# Side-chain swaps in a minibinder against a glutaredoxin family protein

The target was a glutaredoxin family protein from Marinagarivorans.

Target sequence: MIHQWRLYGTLGCHLCKQAQAIIENLRQSFDIQLELFDIACDAQTVAKFGERIPVLENKSNQQMLDWPFDLERLSDWLDPPQVPENKNNVEI

Starting binder: NEERFEKLYRIIKRIIEASDLEDKEIFEYAKNYINLFAELYGFEAIFRVLEELIEEAEEEVKENGDEKAKEALILLKFMKSVLEEKKNQ

This is the structural model for those sequences.
Amino acid sequence: MIHQWRLYGTLGCHLCKQAQAIIENLRQSFDIQLELFDIACDAQTVAKFGERIPVLENKSNQQMLDWPFDLERLSDWLDPPQVPENKNNVEI
Amino acid sequence: NEERFEKLYRIIKRIIEASDLEDKEIFEYAKNYINLFAELYGFEAIFRVLEELIEEAEEEVKENGDEKAKEALILLKFMKSVLEEKKNQ
């Protein structure tokens, strides 16, 4: 399965580099296509993501994951719960 | 109101903290960010936030000689000069 993700960031972002390093570790075991997206593209995108960068988006379901995140947080996106009831890792 | 100043403060602070000044293009990016911030929040809010962030960075340099604070100060003062230039236009 090819996982299509987007990382919202900006040019020269060292926090974005840290996020990319974590994702690269997962690419050893999973097929992940990562798009690097520069928020400086327009005002609306800066307003939405500027205080949050880096932000990871799962393009298949549009779920967002704000920094900080680690390998454990990302693993939930790769191995979702199989129980028919919804995902238990979401706070109610 | 105060809520929009707080949001702009968090945005600029995050972008400055995330930035790597070894990338020379960051200064052109700073100009682009000033245009975007002016569109969203207006010049007065940007002036206030930049002055607050500059004061904070100057204090960290004075107290610790913090290398990141020195870099932030360079970028923040550049952004302030860009904003002053645009205000006169």

Every structure and binding outcome here was computed, and nothing was measured experimentally.

## R14->Q/Y33->H/E39->M

In the binder's first helix, R14 packed against target E51 and I53 and hydrogen-bonded to the I53 backbone. In the second, Y33 hydrogen-bonded to target T10 and lay against A40 and V46, while E39 touched A43.

Following these swaps, the complex was predicted to be far less stable, with no reliable pose. Glutamine and histidine may have been too short to reach the old partners, though no swap was isolated.

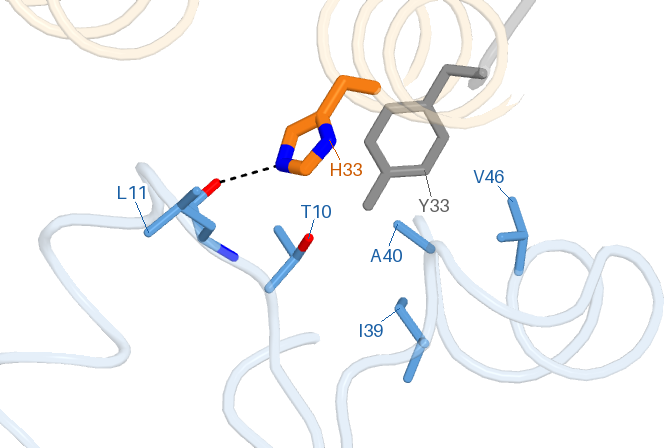
Y33->H near target T10, A40 and V46, with the old side chain gray, the new one orange and target residues blue. These views use one predicted model apiece and draw its polar contacts as dashes; a bond that most other predictions lack is treated as absent in the text.

## R14->K/S19->A/Y41->F

Besides R14, this variant changed two peripheral binder residues: S19, in a loop grazing target G12 and H14, and Y41, which brushed target A47.

Predicted binding showed a large loss relative to the incumbent, the best design so far, and the binder could not be placed with confidence. Lysine keeps the charge but lacks arginine's flat, hydrogen-bonding guanidinium group. That could have mattered, as could the hydroxyls removed by the other swaps.

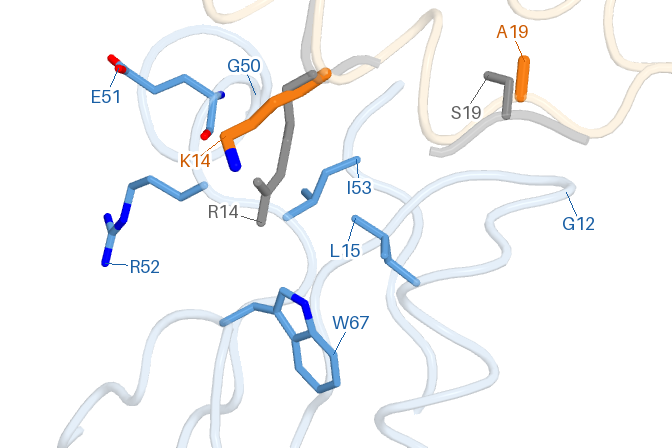
R14->K/S19->A laid onto the earlier pose, near target G12, E51 and I53.

## R14->Y/S19->Y/L40->I

Here tyrosines replaced binder R14 and S19, and isoleucine replaced L40, which rested on target A43 and A47.

Modelled binding trailed the incumbent's by a wide margin, without a trustworthy pose. A ring might crowd the loop, and beta-branched isoleucine suits a helix less well than leucine, but the effects could not be separated.

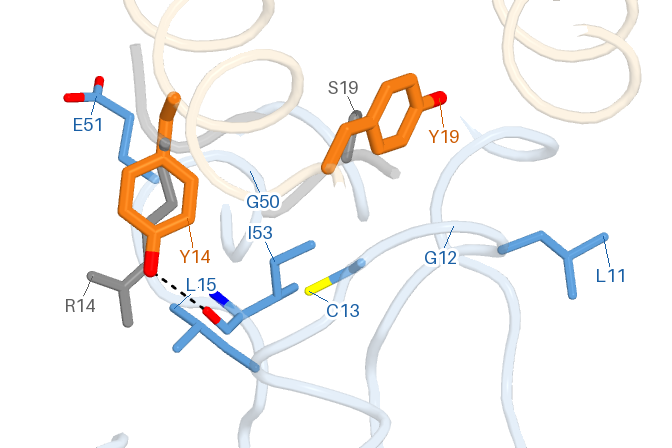
R14->Y/S19->Y near target G12, L15, E51 and I53.

## R14->W/F37->Y/E39->N

Binder F37, in the second helix, packed against target V46. It was changed along with R14 and E39, the residue touching target A43.

Once these swaps were made, the predicted interaction was severely undermined and the docking was uncertain. A bulky indole, a hydroxyl near a nonpolar contact and asparagine's weak helix propensity were all plausible causes.

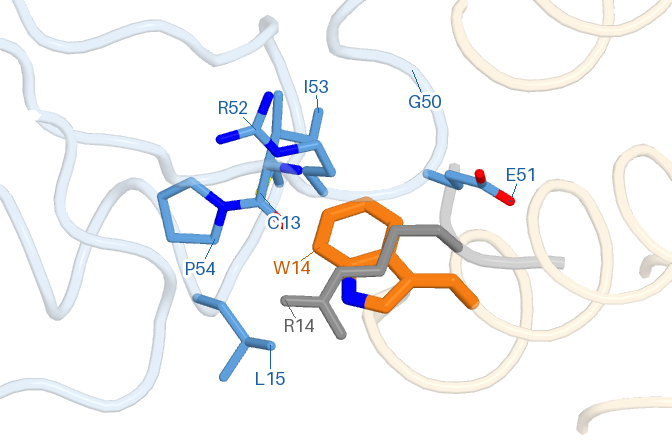
R14->W near target G50, E51, R52 and I53.

## E25->M/F37->N/E39->R

All these swaps lay in the binder's second helix, where E25 skimmed target L11, F37 covered V46 and E39 met A43.

The computed complex was much less stable and had no dependable geometry. Trading the phenyl ring for a small amide probably sacrificed hydrophobic packing, although the other swaps may have contributed.

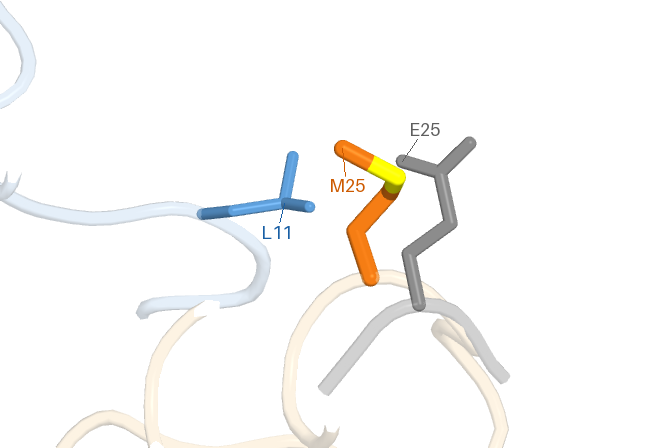
E25->M laid onto the earlier pose, beside target L11.

## R10->H/R14->I/S19->T

Binder R10 packed against target E51 and formed a salt bridge with it. This variant replaced R10, R14 one turn along the helix, and S19 in the loop.

The result was a heavy loss in predicted binding, with the pose unresolved. Removing both arginines stripped positive charge from beside the target's glutamate, a reasonable but unproven explanation.

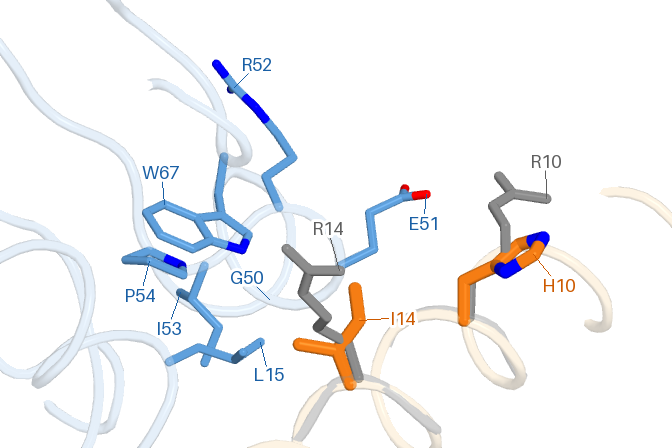
R10->H/R14->I laid onto the earlier pose, near target E51, R52 and I53.

## F78->V

Binder F78 sat in the fourth helix and made no persistent contact with the target.

The variant's predicted binding surpassed the incumbent's, and F78->V was carried forward. The valine made no steady contact either, so direct interactions did not explain the gain. A smaller side chain may have let the binder's helices settle differently.

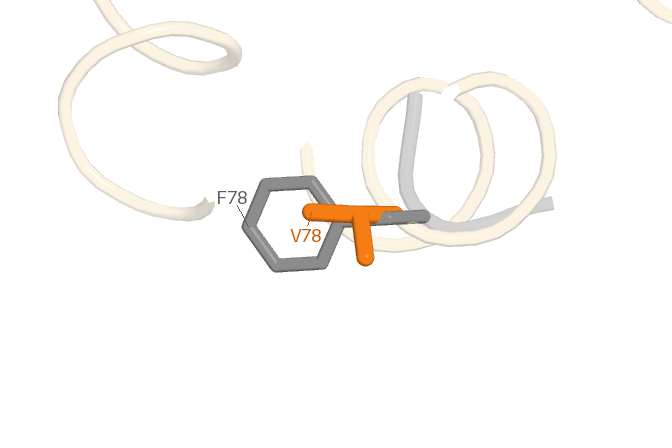
F78->V, with no target residue close enough to draw.

## R14->Y/K70->E/K77->R

In the new incumbent, binder R14 lay against target G50 as well as E51 and I53. K70 and K77, in the fourth helix, had no lasting target contacts.

With these swaps, the modelled interaction was greatly weakened. Y14 kept the hydrogen bond to the I53 backbone and packed on target E51, R52 and I53, while E70 and R77 remained off the interface. Binder K7 gained packing on target A47, but the second helix loosened: N32 lost its hydrogen bond to the target A40 backbone, E39 left A43, and L40 left A47. The ring may have shifted how the binder sat.

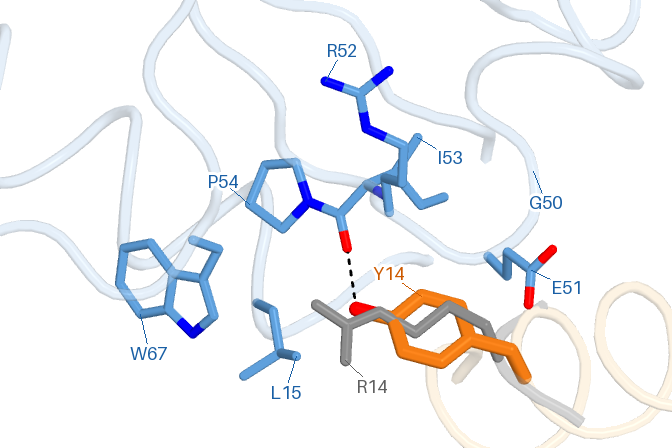
R14->Y near target G50, E51, R52 and I53.

## S81->F

Binder S81 was another fourth-helix residue without a steady partner on the target.

Following the swap, the complex was predicted to be about equally stable, and the incumbent stayed. The phenylalanine found no partner either, which probably explains why so much added bulk mattered so little.

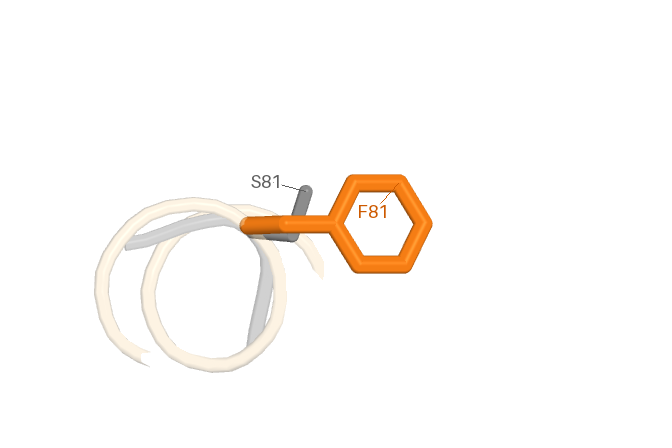
S81->F, with no target residue near enough to be shown.

## R14->Y

This time binder R14, with its contacts to target G50, E51 and I53, was changed alone.

Predicted binding fell below the incumbent's. Tyrosine again traded G50 for R52 and kept the backbone hydrogen bond. Binder S19 gained a hydrogen bond to the target L11 backbone and E25 packed on L11, but the N32 bond and E39 contact were lost again.

Tyrosine was therefore costly by itself, perhaps because this site beside E51 suits arginine's combination of charge and shape. The steeper fall with K70->E/K77->R suggested an added cost from that pair.

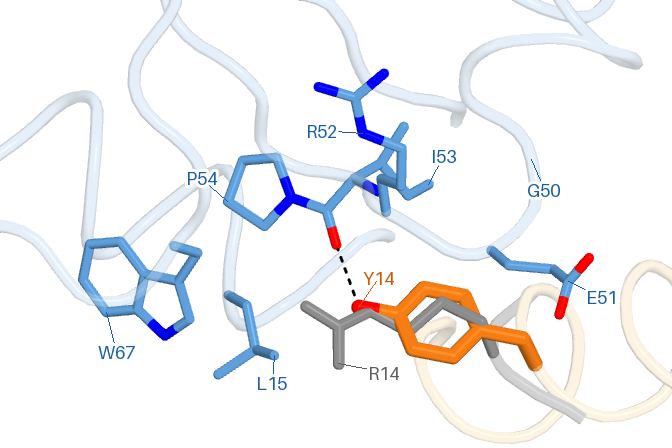
R14->Y on its own, near target E51, R52 and I53.

## L40->Y

Binder L40 spanned A43 and A47, alanines one turn apart on a target helix.

Computed binding lagged far behind the incumbent's. Y40 touched only A43. Binder I11 lost target E51, and the N32 and E39 contacts disappeared too. New contacts did not compensate: binder K7 and Y29 packed on target E51 and G12, respectively, and D20 formed a salt bridge with target K17. Alanines allow a close approach, and the long, rigid ring probably disrupted that fit.

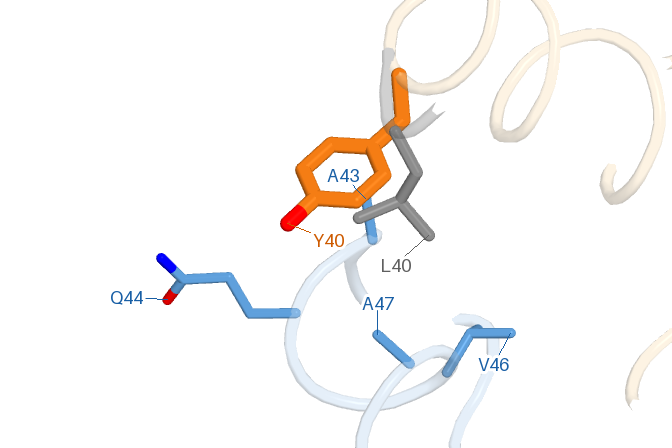
L40->Y beside target A43, Q44, V46 and A47.

## Y29->R/Y33->D/F37->Y

These aromatics lined one face of the binder's second helix. Both tyrosines hydrogen-bonded to target T10, and the packing ran from Y29 on target L11, through Y33 on A40 and V46, to F37 on V46.

Once all were swapped, the predicted interaction was badly undermined and no convincing pose emerged. Placing charges against this largely nonpolar surface probably cost both packing and the energy of shedding water.

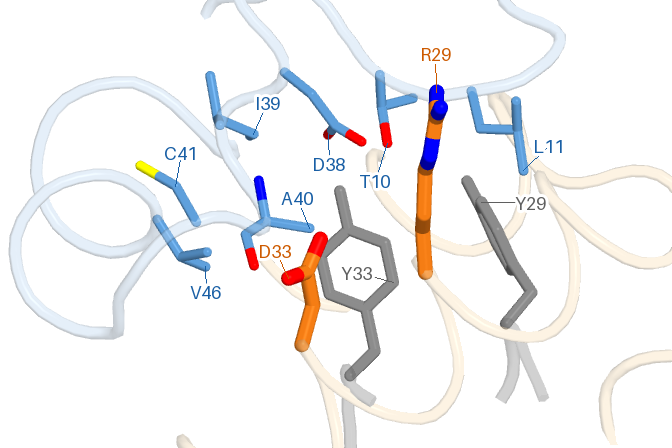
Y29->R/Y33->D laid onto the earlier pose, near target T10, L11, A40 and V46.

## R10->A/Y33->L/L36->M

Binder R10 supplied the salt bridge to target E51, Y33 bonded to T10, and L36 nestled against A40, D42 and A43.

After these swaps, the modelled complex was far less stable and its arrangement uncertain. Alanine cannot form a salt bridge, nor can leucine replace a hydroxyl, so hydrophobicity alone may not have sufficed. Methionine's share was unknown.

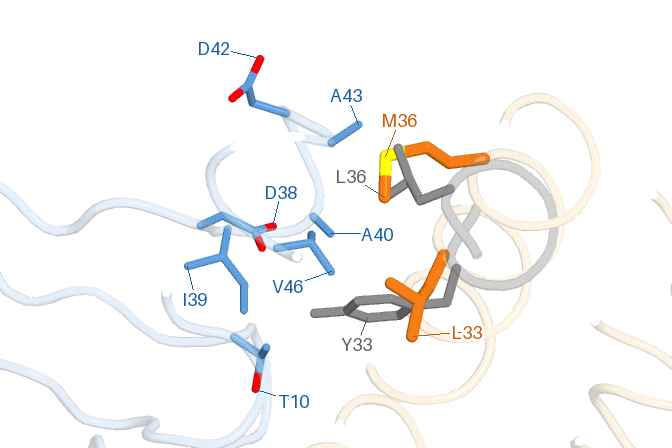
Y33->L/L36->M near target T10, A40, D42, A43 and V46.

## A18->V/I74->T/K77->R

Binder A18, at the end of the first helix, touched target I53 and made a backbone-to-backbone hydrogen bond with H14. I74 and K77, in the fourth helix, had no stable target contacts.

The outcome was a predicted gain in binding, and all three swaps joined F78->V in the incumbent. V18 kept the backbone bond and packed on target C13 and L15 instead of I53, while T74 and R77 stayed off the interface. Valine may have filled that nonpolar patch better, but it was never tried alone and cannot be given the credit.

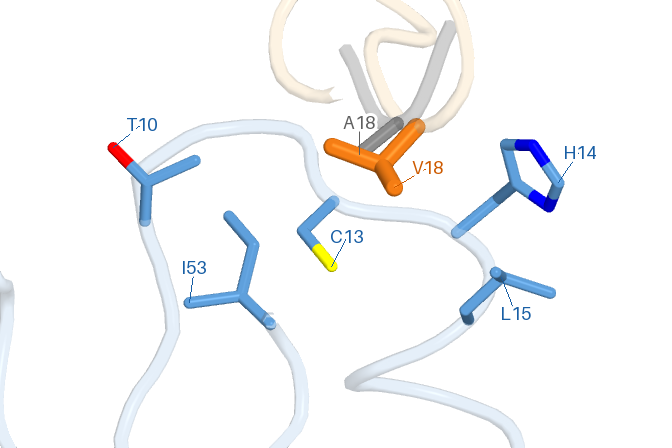
A18->V near target C13, H14, L15 and I53.

## E39->V

Binder E39 had only a modest visible role, leaning on target A43.

The variant's predicted binding fell well short of the incumbent's. V39 made no steady target contact. Binder L36 picked up target V46, but Y33 and F37 both lost it, and L40 lost A47. The short, branched side chain may have lacked reach or disturbed the helix carrying those residues.

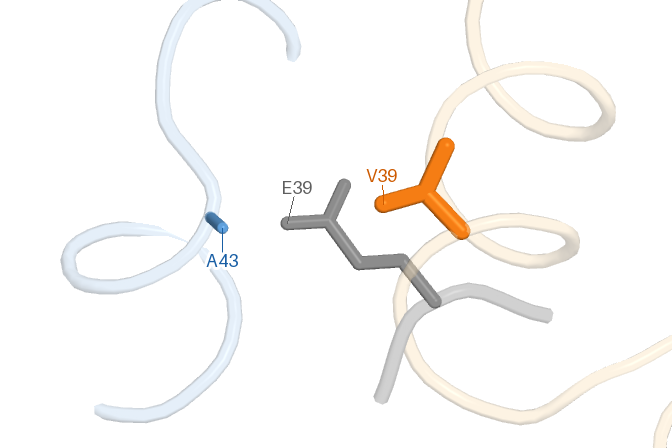
E39->V beside target A43.

## I11->K

Binder I11, in the first helix, packed against target G50 and E51.

With lysine there, the computed interaction was drastically weakened and no credible pose remained. Despite the nearby glutamate, this position probably needed a nonpolar group against the glycine, where a charge would be costly to bury.

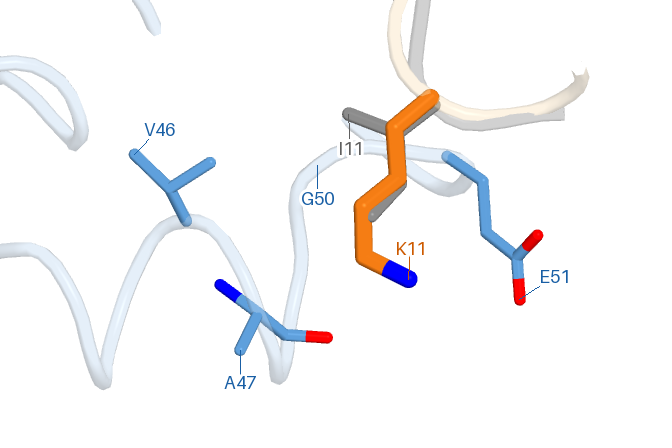
I11->K near target V46, A47, G50 and E51.

## The resulting design

The best design carried A18->V/I74->T/K77->R/F78->V. It had a confidently modelled interface and was predicted to bind far better than the starting design.

Final binder: NEERFEKLYRIIKRIIEVSDLEDKEIFEYAKNYINLFAELYGFEAIFRVLEELIEEAEEEVKENGDEKAKEALTLLRVMKSVLEEKKNQ

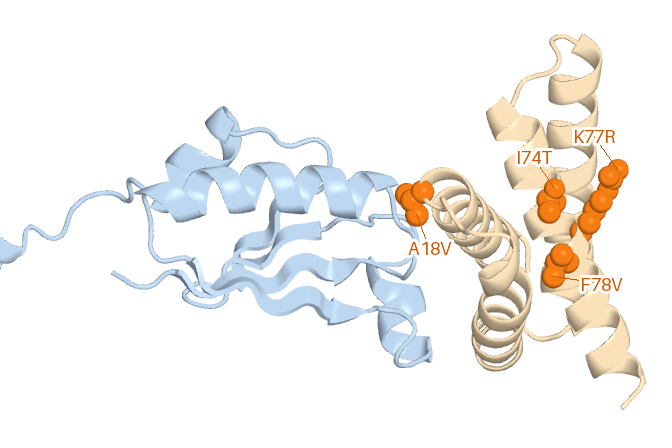
The whole final complex, with the target pale blue, the binder pale orange and side chains that differ from the start as orange spheres.

## What this target wants

The predictions favored an interface carried by two binder helices. On the first, they favored arginine at 14 against target G50, E51 and I53, and nonpolar isoleucine at 11. The best design also kept R10 paired with target E51 and placed valine at 18 against C13 and L15, though neither position was tested alone. Backbone hydrogen bonds from binder E17 and V18 to target H14, and from D20 to G12, held the neighboring loop region.

On the second helix, the favored face was aromatic and aliphatic: Y29 on target L11, Y33 bonded to T10, F37 on V46, and L36 and L40 on the alanine-rich stretch, with E39 reaching A43. Support for the individual aromatics and L36 was less direct, since they changed only in combinations.

The clearest things to avoid were lysine at binder position 11, tyrosine at 14 or 40, and valine at 39. New contacts did not guarantee better predicted binding when existing ones slipped, whereas F78->V improved it without any steady contact with the target.